Client: The target is a TIGR03067 domain-containing protein from Rhodanobacter, possibly just one domain of it. Where does my 82-residue minibinder sit on it?

Target sequence: MPHTHDTFAADASARDLAALQGTWEQVDFEENGVANPPDIHGAPGAITVIRGQHFEVRTIEGGLLLEGSFEIDASATPKAITWTDSMGSDAGKPLPAIYTLDGDRFVFIASDEGMPRPQVFRTTQGQTMRSFVRK

Starting binder: ETEMQKALKPLYRKIYDLLKLYWEIKRNPDAENREEMLEELREKFREAKEFLDYIVEEGIIPPSLAKKIYERHMKEVYDEFV

Modelled complex:
């Protein structure tokens, strides 16, 4: 294949992007090294919908809680995702993160803007981790 | 478990109780006891805010972390009902 190195990286990211499409329910939340803190965007029954490189978080009644975009690099180790909210207190700020995607389970851990991308799936100060299952 | 994490747990419990009531109010706009619920919400907000301010004043968490926690978990409650 021409461009074999870049093509393999792009193929991996394309496969994960396709697998991310759909509807996800948050089942776990950790922040600042504390498990199960409160989550205004994780209200009971809230649904995350990923379409393309866009996400929306909504209540079961359909009310929009949060939306934004993301970019992934599945060739990175750990696999990298960068979130950019379009609303809320973090609007416009790239939040560096890593993820795992394994069938029907998606996990990411993100650092606040300007902090180093996480290297492990355990939060410390300035980090937030969310776990999802496919709906 | 760090001193920060020990302080964050009761803070998060107070915020959790606040958000539970916040969502109950939003999901029941025609409740007969709405004003009583709003007064309770404001009391819970004050309790959480006072505790947050206290742990900053004691040097247990930095002001920048407190700002993030407030913005992420409490600001919307304040703006809407407080």
């Amino acid at each position: 294949m021409p461009h074999t190195h870049d093509t393999f990286a792009a193929d991996a990211s394309a496969r994960d992007l396709a697998a991310l499409q759909g509807t996800w329910e948050q089942v776990d939340f950790e922040e600042n090294g504390v498990a199960n803190p409160p989550d205004i965007h994780g209200a009971p029954g809230a649904i995350t919908v990923i379409r393309g490189q866009h996400f929306e978080v909504r209540t079961i009644e359909g009310g929009l809680l949060l939306e934004g975009s993301f970019e992934i690099d599945a060739s990175a180790t750990p696999k990298a995702i960068t979130w950019t909210d379009s609303m809320g207190s973090d609007a416009g700020k790239p939040l560096p993160a890593i993820y795992t995607l394994d069938g029907d389970r998606f996990v990411f851990i993100a650092s606040d803007e300007g902090m180093p991308r996480p290297q492990v799936f355990r939060t410390t100060q300035g980090q937030t981790m969310r776990s999802f299952v496919r709906k | 478990e760090t001193e920060m994490q020990k302080a964050l747990k009761p803070l998060y419990r107070k915020i959790y109780d606040l958000l539970k009531l916040y969502w109950e109010i939003k999901r029941n706009p025609d409740a007969e006891n709405r004003e009583e619920m709003l007064e309770e919400l404001r009391e819970k907000f004050r309790e959480a805010k006072e505790f947050l301010d206290y742990i900053v004043e004691e040097g247990i968490i930095p002001p920048s972390l407190a700002k993030k926690i407030y913005e992420r978990h409490m600001k919307e409650v304040y703006d809407e009902f407080v």

Consultant: On a site made mostly of loops, with a few strand residues. Every structure and binding outcome here is predicted, and none is measured. The binder's first helix runs along the target's V34, P37, P38 and I40, a largely nonpolar stretch, and reaches its E61. The third helix meets the target's Q125 and the acidic E31, D90 and D112.

Client: What does L65M do, in the binder's third helix?

Consultant: Predicted binding is unchanged. The binder's L65 rests against the target's Q125. The longer, more flexible methionine keeps that contact and also reaches target N32, to no evident benefit. The starting design remains the incumbent, our best so far.

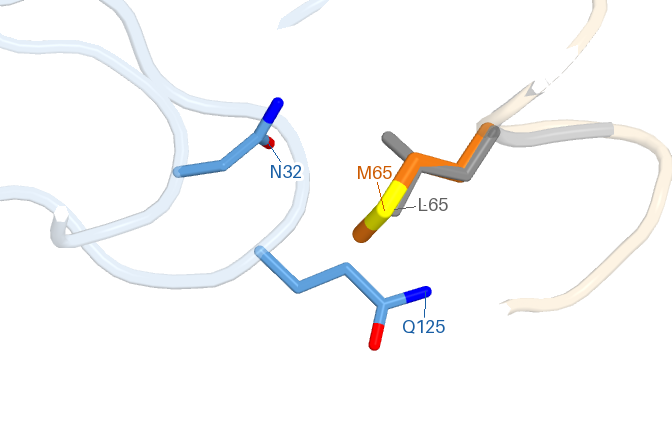
L65M beside target N32 and Q125, with the old side chain gray, the new one orange and target residues blue. Throughout, dashed lines are the polar contacts of just the one model drawn; the text follows the consensus of the predictions, so the two can differ.

Client: And Y12F, in the first helix?

Consultant: This variant is far less likely to bind, by the model. Y12 hydrogen-bonds to the target's E31 and N32 and lies against its V34, P37 and P38. Phenylalanine keeps the ring without the hydroxyl. Lost polarity may be the trouble, but the variant has no reliable placement from which to read contacts.

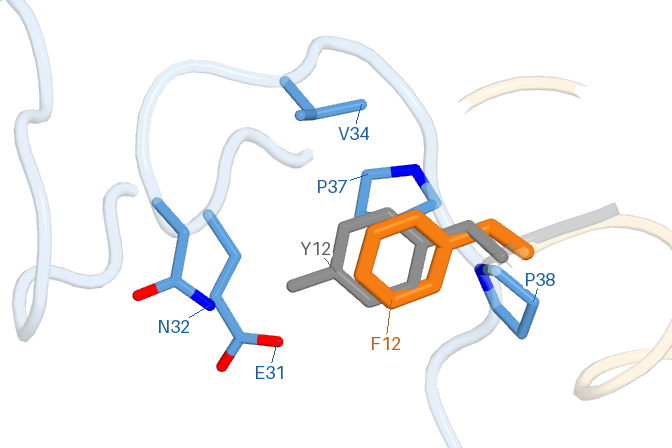
Y12F with target E31, N32, V34, P37 and P38.

Client: What about reversing a charge with E71K?

Consultant: Predicted binding is reduced. Either side chain only grazes the target's S89 from the third helix. Nearby, binder K68 switches its salt bridge from target D90 to D112, while binder R72 loses D112 and hydrogen-bonds to target T128. The reversal may unsettle this charged network.

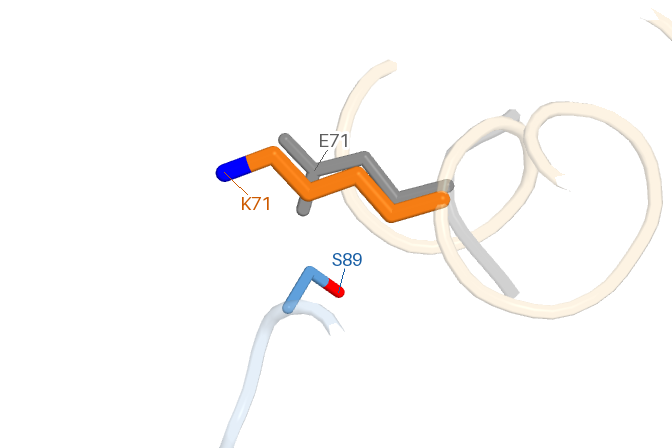
E71K near target S89.

Client: How does Y12P fare?

Consultant: It is expected to hurt badly. Proline cannot supply tyrosine's hydrogen bonds to target E31 and N32, and it tends to break helices. Either could contribute, though the model cannot place this variant with confidence.

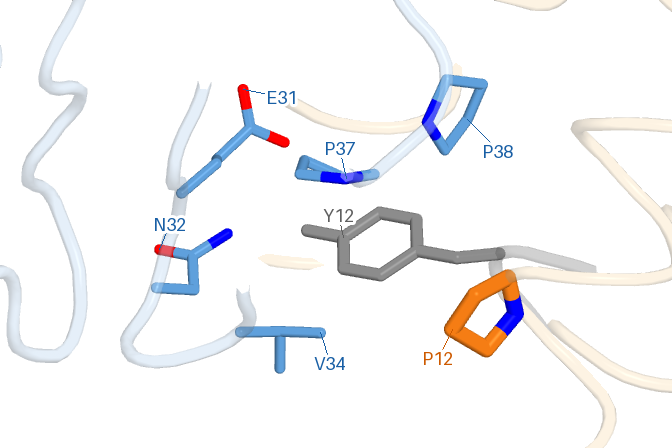
Y12P laid onto the incumbent's pose, with target E31, N32, V34, P37 and P38.

Client: And Y12N?

Consultant: Predicted binding stays about level. Asparagine still touches the target's P37 and P38, but gives up V34 and the hydrogen bonds to E31 and N32. Meanwhile binder L19 gains target P38, and binder R27 hydrogen-bonds to the backbone of target P44, perhaps compensating. Tyrosine's hydrogen bonds therefore seem dispensable in some arrangements. The incumbent keeps Y12.

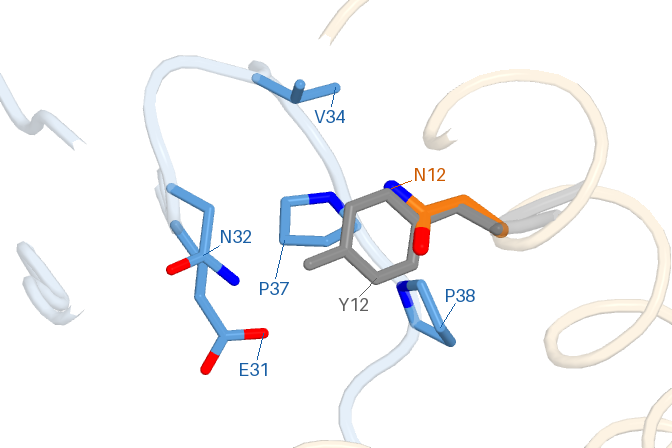
Y12N with target E31, N32, V34, P37 and P38.

Client: What happens with Y12S?

Consultant: The modelled interaction gets weaker, and no dependable bound arrangement emerges. Serine is polar like asparagine, but may be too short to lean on the target's P37 and P38. My tentative reading is that this position needs both reach and a polar end.

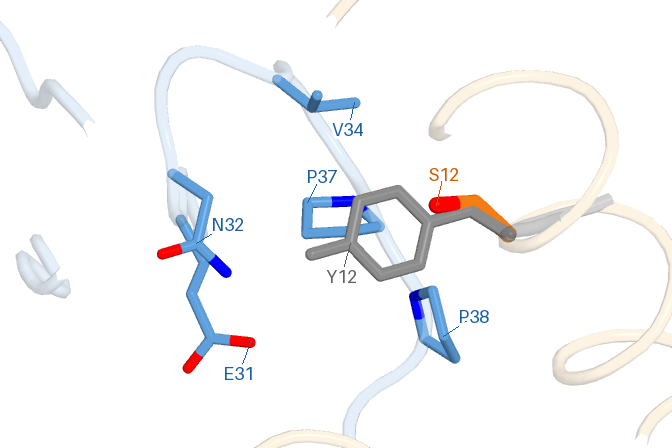
Y12S with target E31, N32, V34, P37 and P38.

Client: What does H73K do, in the third helix?

Consultant: Predicted binding is greatly improved, and this variant becomes the incumbent. Histidine touches the target's F29 and hydrogen-bonds to its E31. Lysine gives up F29 but forms a salt bridge with E31, contacts target P38 and hydrogen-bonds to that proline's backbone. A flexible, dependably positive side chain probably suits the glutamate better than a mostly neutral ring.

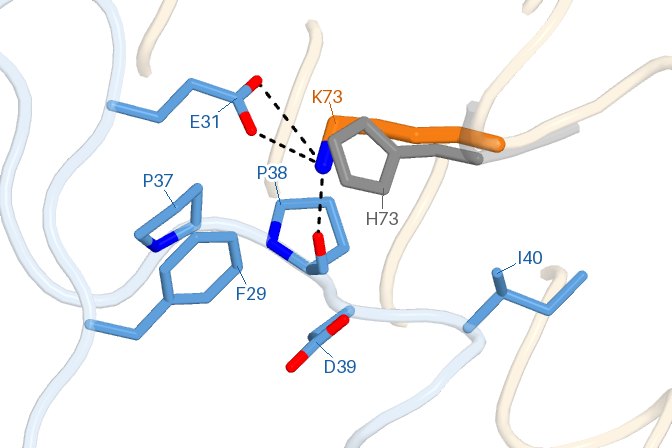
H73K among target F29, E31, P37, P38, D39 and I40.

Client: And L65M on this new incumbent?

Consultant: Again there is no appreciable change in predicted binding. Methionine adds target N32 to leucine's contact with Q125, while binder Q5 stops pressing against target G33. Leucine stays.

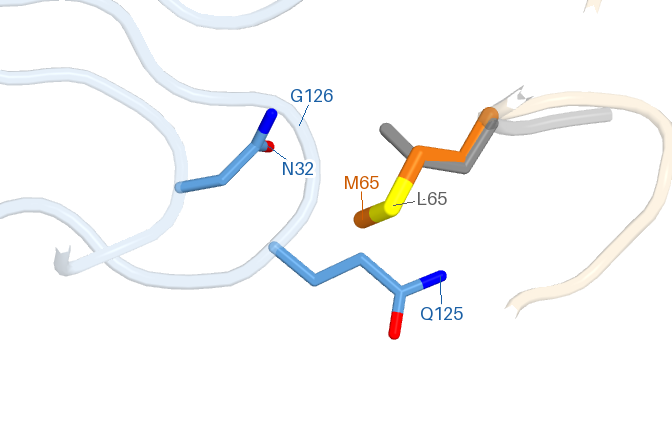
L65M beside target N32, Q125 and G126.

Client: What about L19N, in the first helix?

Consultant: The variant is predicted to bind more tightly, so the edit carries forward. Leucine touches the target's P38 and I40, whereas asparagine touches only I40. Elsewhere, binder K9 gains target V34, and binder Y16 gains target P38 and D39. Binder Y12 and I15 leave P38, and binder M4 leaves target Q125. The benefit may come from the helix settling differently along the loop, since asparagine itself adds no contact.

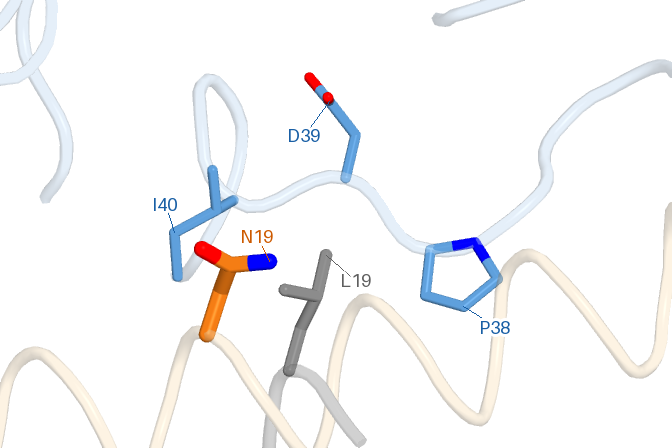
L19N with target P38, D39 and I40.

Client: How does Y78E fare?

Consultant: The modelled interaction gets much weaker. Neither residue holds a steady contact with the target from this third-helix position. Yet the first helix shifts: Y16 loses target P38 and D39, while binder Y12 and I15 return to P38. Direct contacts don't explain the loss; perhaps tyrosine supports the binder's own fold.

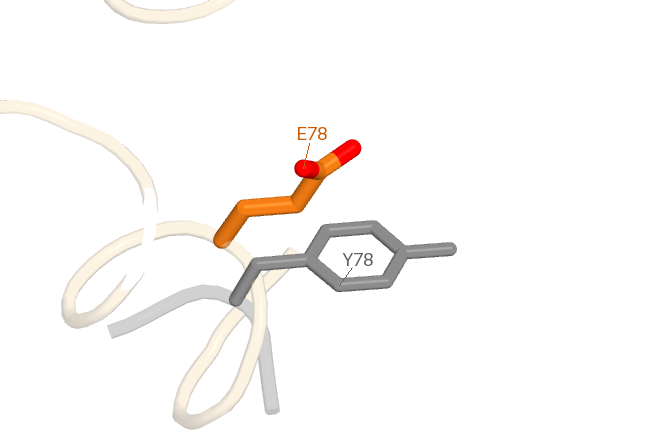
Y78E, with no target residue close enough to be drawn.

Client: And K20R, which keeps the charge?

Consultant: It is expected to help, and it joins the incumbent. From the first helix, lysine only brushes the target's I40, while arginine lies against both I40 and A43. No new salt bridge appears, so the gain plausibly comes from arginine's longer reach and broad, flat end covering this nonpolar patch.

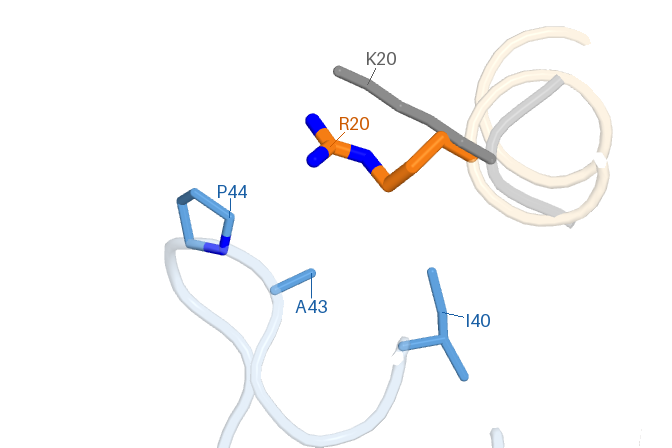
K20R beside target I40, A43 and P44.

Client: What does L65N do?

Consultant: Predicted binding is sharply reduced. Asparagine keeps leucine's contact with target Q125 and even adds a hydrogen bond to target N32. However, amid other shifts, the binder's K9, Y12 and R13 lose their packing against the target's V34, E31 and P38, respectively. The added hydrogen bond apparently cannot pay for that rearrangement.

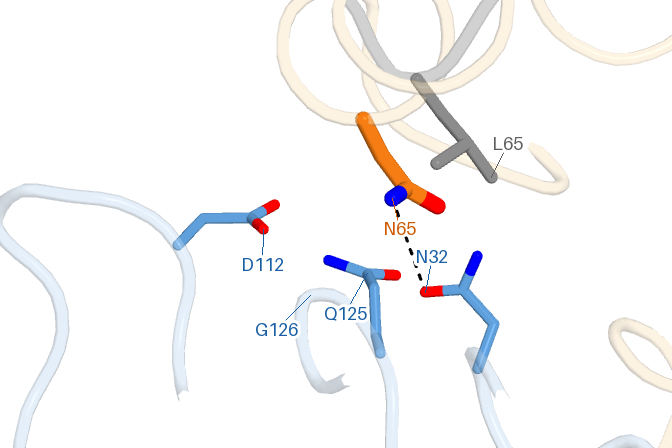
L65N with target N32, D112, Q125 and G126.

Client: What about K73G?

Consultant: By the model, binding becomes far less likely. The salt bridge to target E31 disappears, and glycine scarcely reaches target I40. Binder Y16 also trades the target's D39, I40 and A43 for P44. This supports a role for the charge pair, although glycine may loosen the helix too.

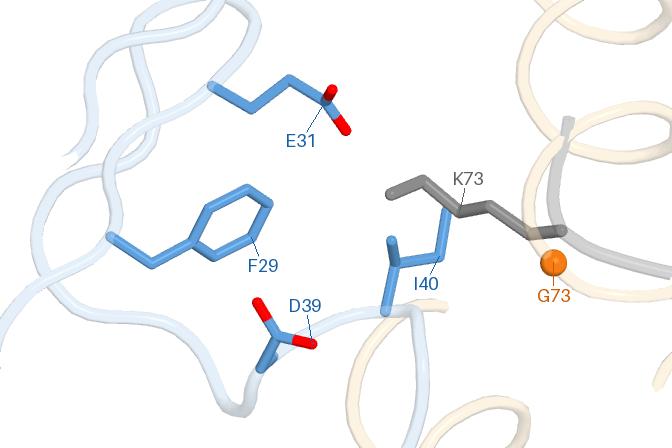
K73G among target F29, E31, D39 and I40.

Client: And E71T?

Consultant: That variant is predicted to bind much more weakly. Glutamate's faint touch on target S89 goes. Farther off, binder Q5 loses its hydrogen bond to the backbone of target G33, and binder K9 and R13 lose target V34 and P38. Since lysine also does poorly here, glutamate may matter indirectly, through helix stability or charge balance.

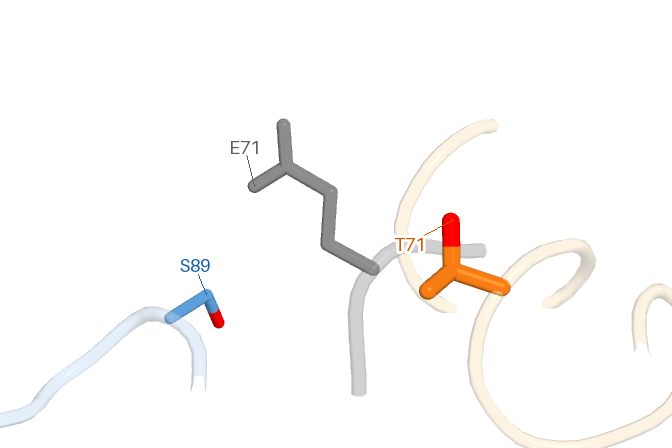
E71T near target S89.

Client: How does P62F fare, in the loop before the third helix?

Consultant: It is expected to hurt a great deal. Both residues merely skim the target's Q125, so the local contacts don't explain it. Binder R72 gains packing against target D90, but binder R20 comes off target I40 and A43. Proline's rigidity may help hold the helices in position.

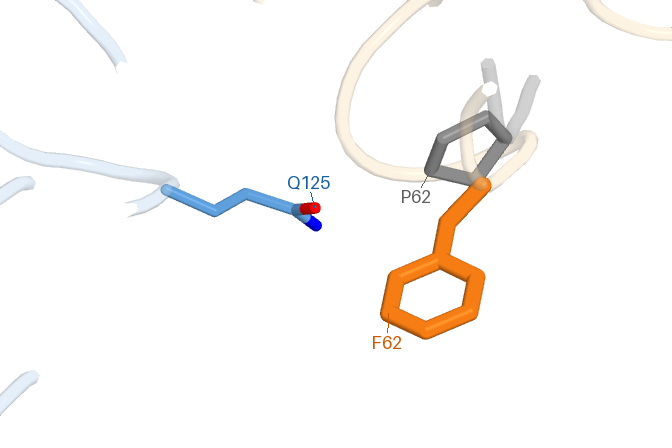
P62F near target Q125.

Client: What happens with L65I?

Consultant: The modelled interaction gets far weaker. Isoleucine contacts target Q125 as leucine does, but binder K9, Y12 and R13 lose the same packing as with L65N. Isoleucine and asparagine both suit helices less well than leucine and methionine, which could account for the pattern here.

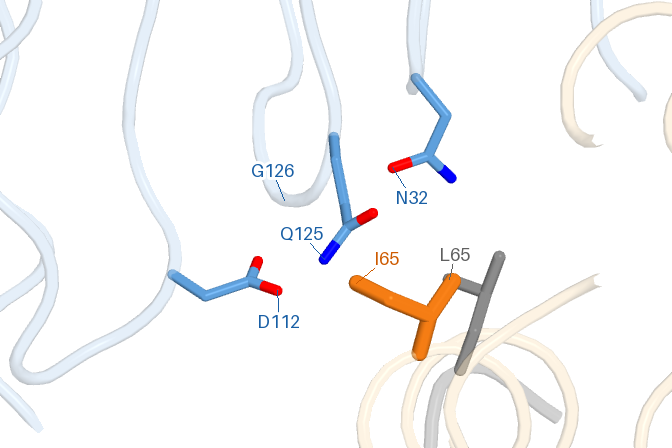
L65I with target N32, D112, Q125 and G126.

Client: Which design comes out best overall?

Consultant: The one carrying H73K+L19N+K20R. It is predicted to bind far more tightly than the starting design, and its interface is modelled with confidence.

Final binder: ETEMQKALKPLYRKIYDLNRLYWEIKRNPDAENREEMLEELREKFREAKEFLDYIVEEGIIPPSLAKKIYERKMKEVYDEFV

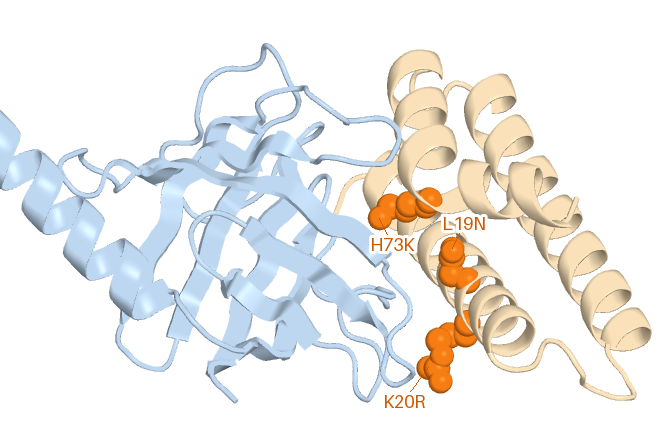
The final complex, with the target pale blue, the binder pale orange and the side chains of H73K+L19N+K20R as orange spheres.

Client: So what does this target want from a binder?

Consultant: The predictions favor positive side chains facing its acids: binder K73 with target E31, R72 with target D90 and D112, and R27 with target E61. Of these, only position 73 is probed by edits, and lysine there brings the largest predicted gain.

They also favor a first helix that covers the nonpolar stretch. Binder Q5, L8 and K9 surround target V34, R13 and Y16 meet target P38, and Y16, N19 and R20 gather on target I40. Asparagine is preferred to leucine at 19, and arginine to lysine at 20. Binder W23 spans the target's T59, G63, L64 and L65. Binder Y12 combines packing with hydrogen bonds, and asparagine is its only tolerated replacement among those tried. In the third helix, position 65 takes leucine or methionine against target Q125.

The predictions argue against phenylalanine, proline or serine at binder position 12, asparagine or isoleucine at 65, and glycine at 73. They also favor keeping the binder's P62, E71 and Y78, because a residue with little target contact is not necessarily free to change.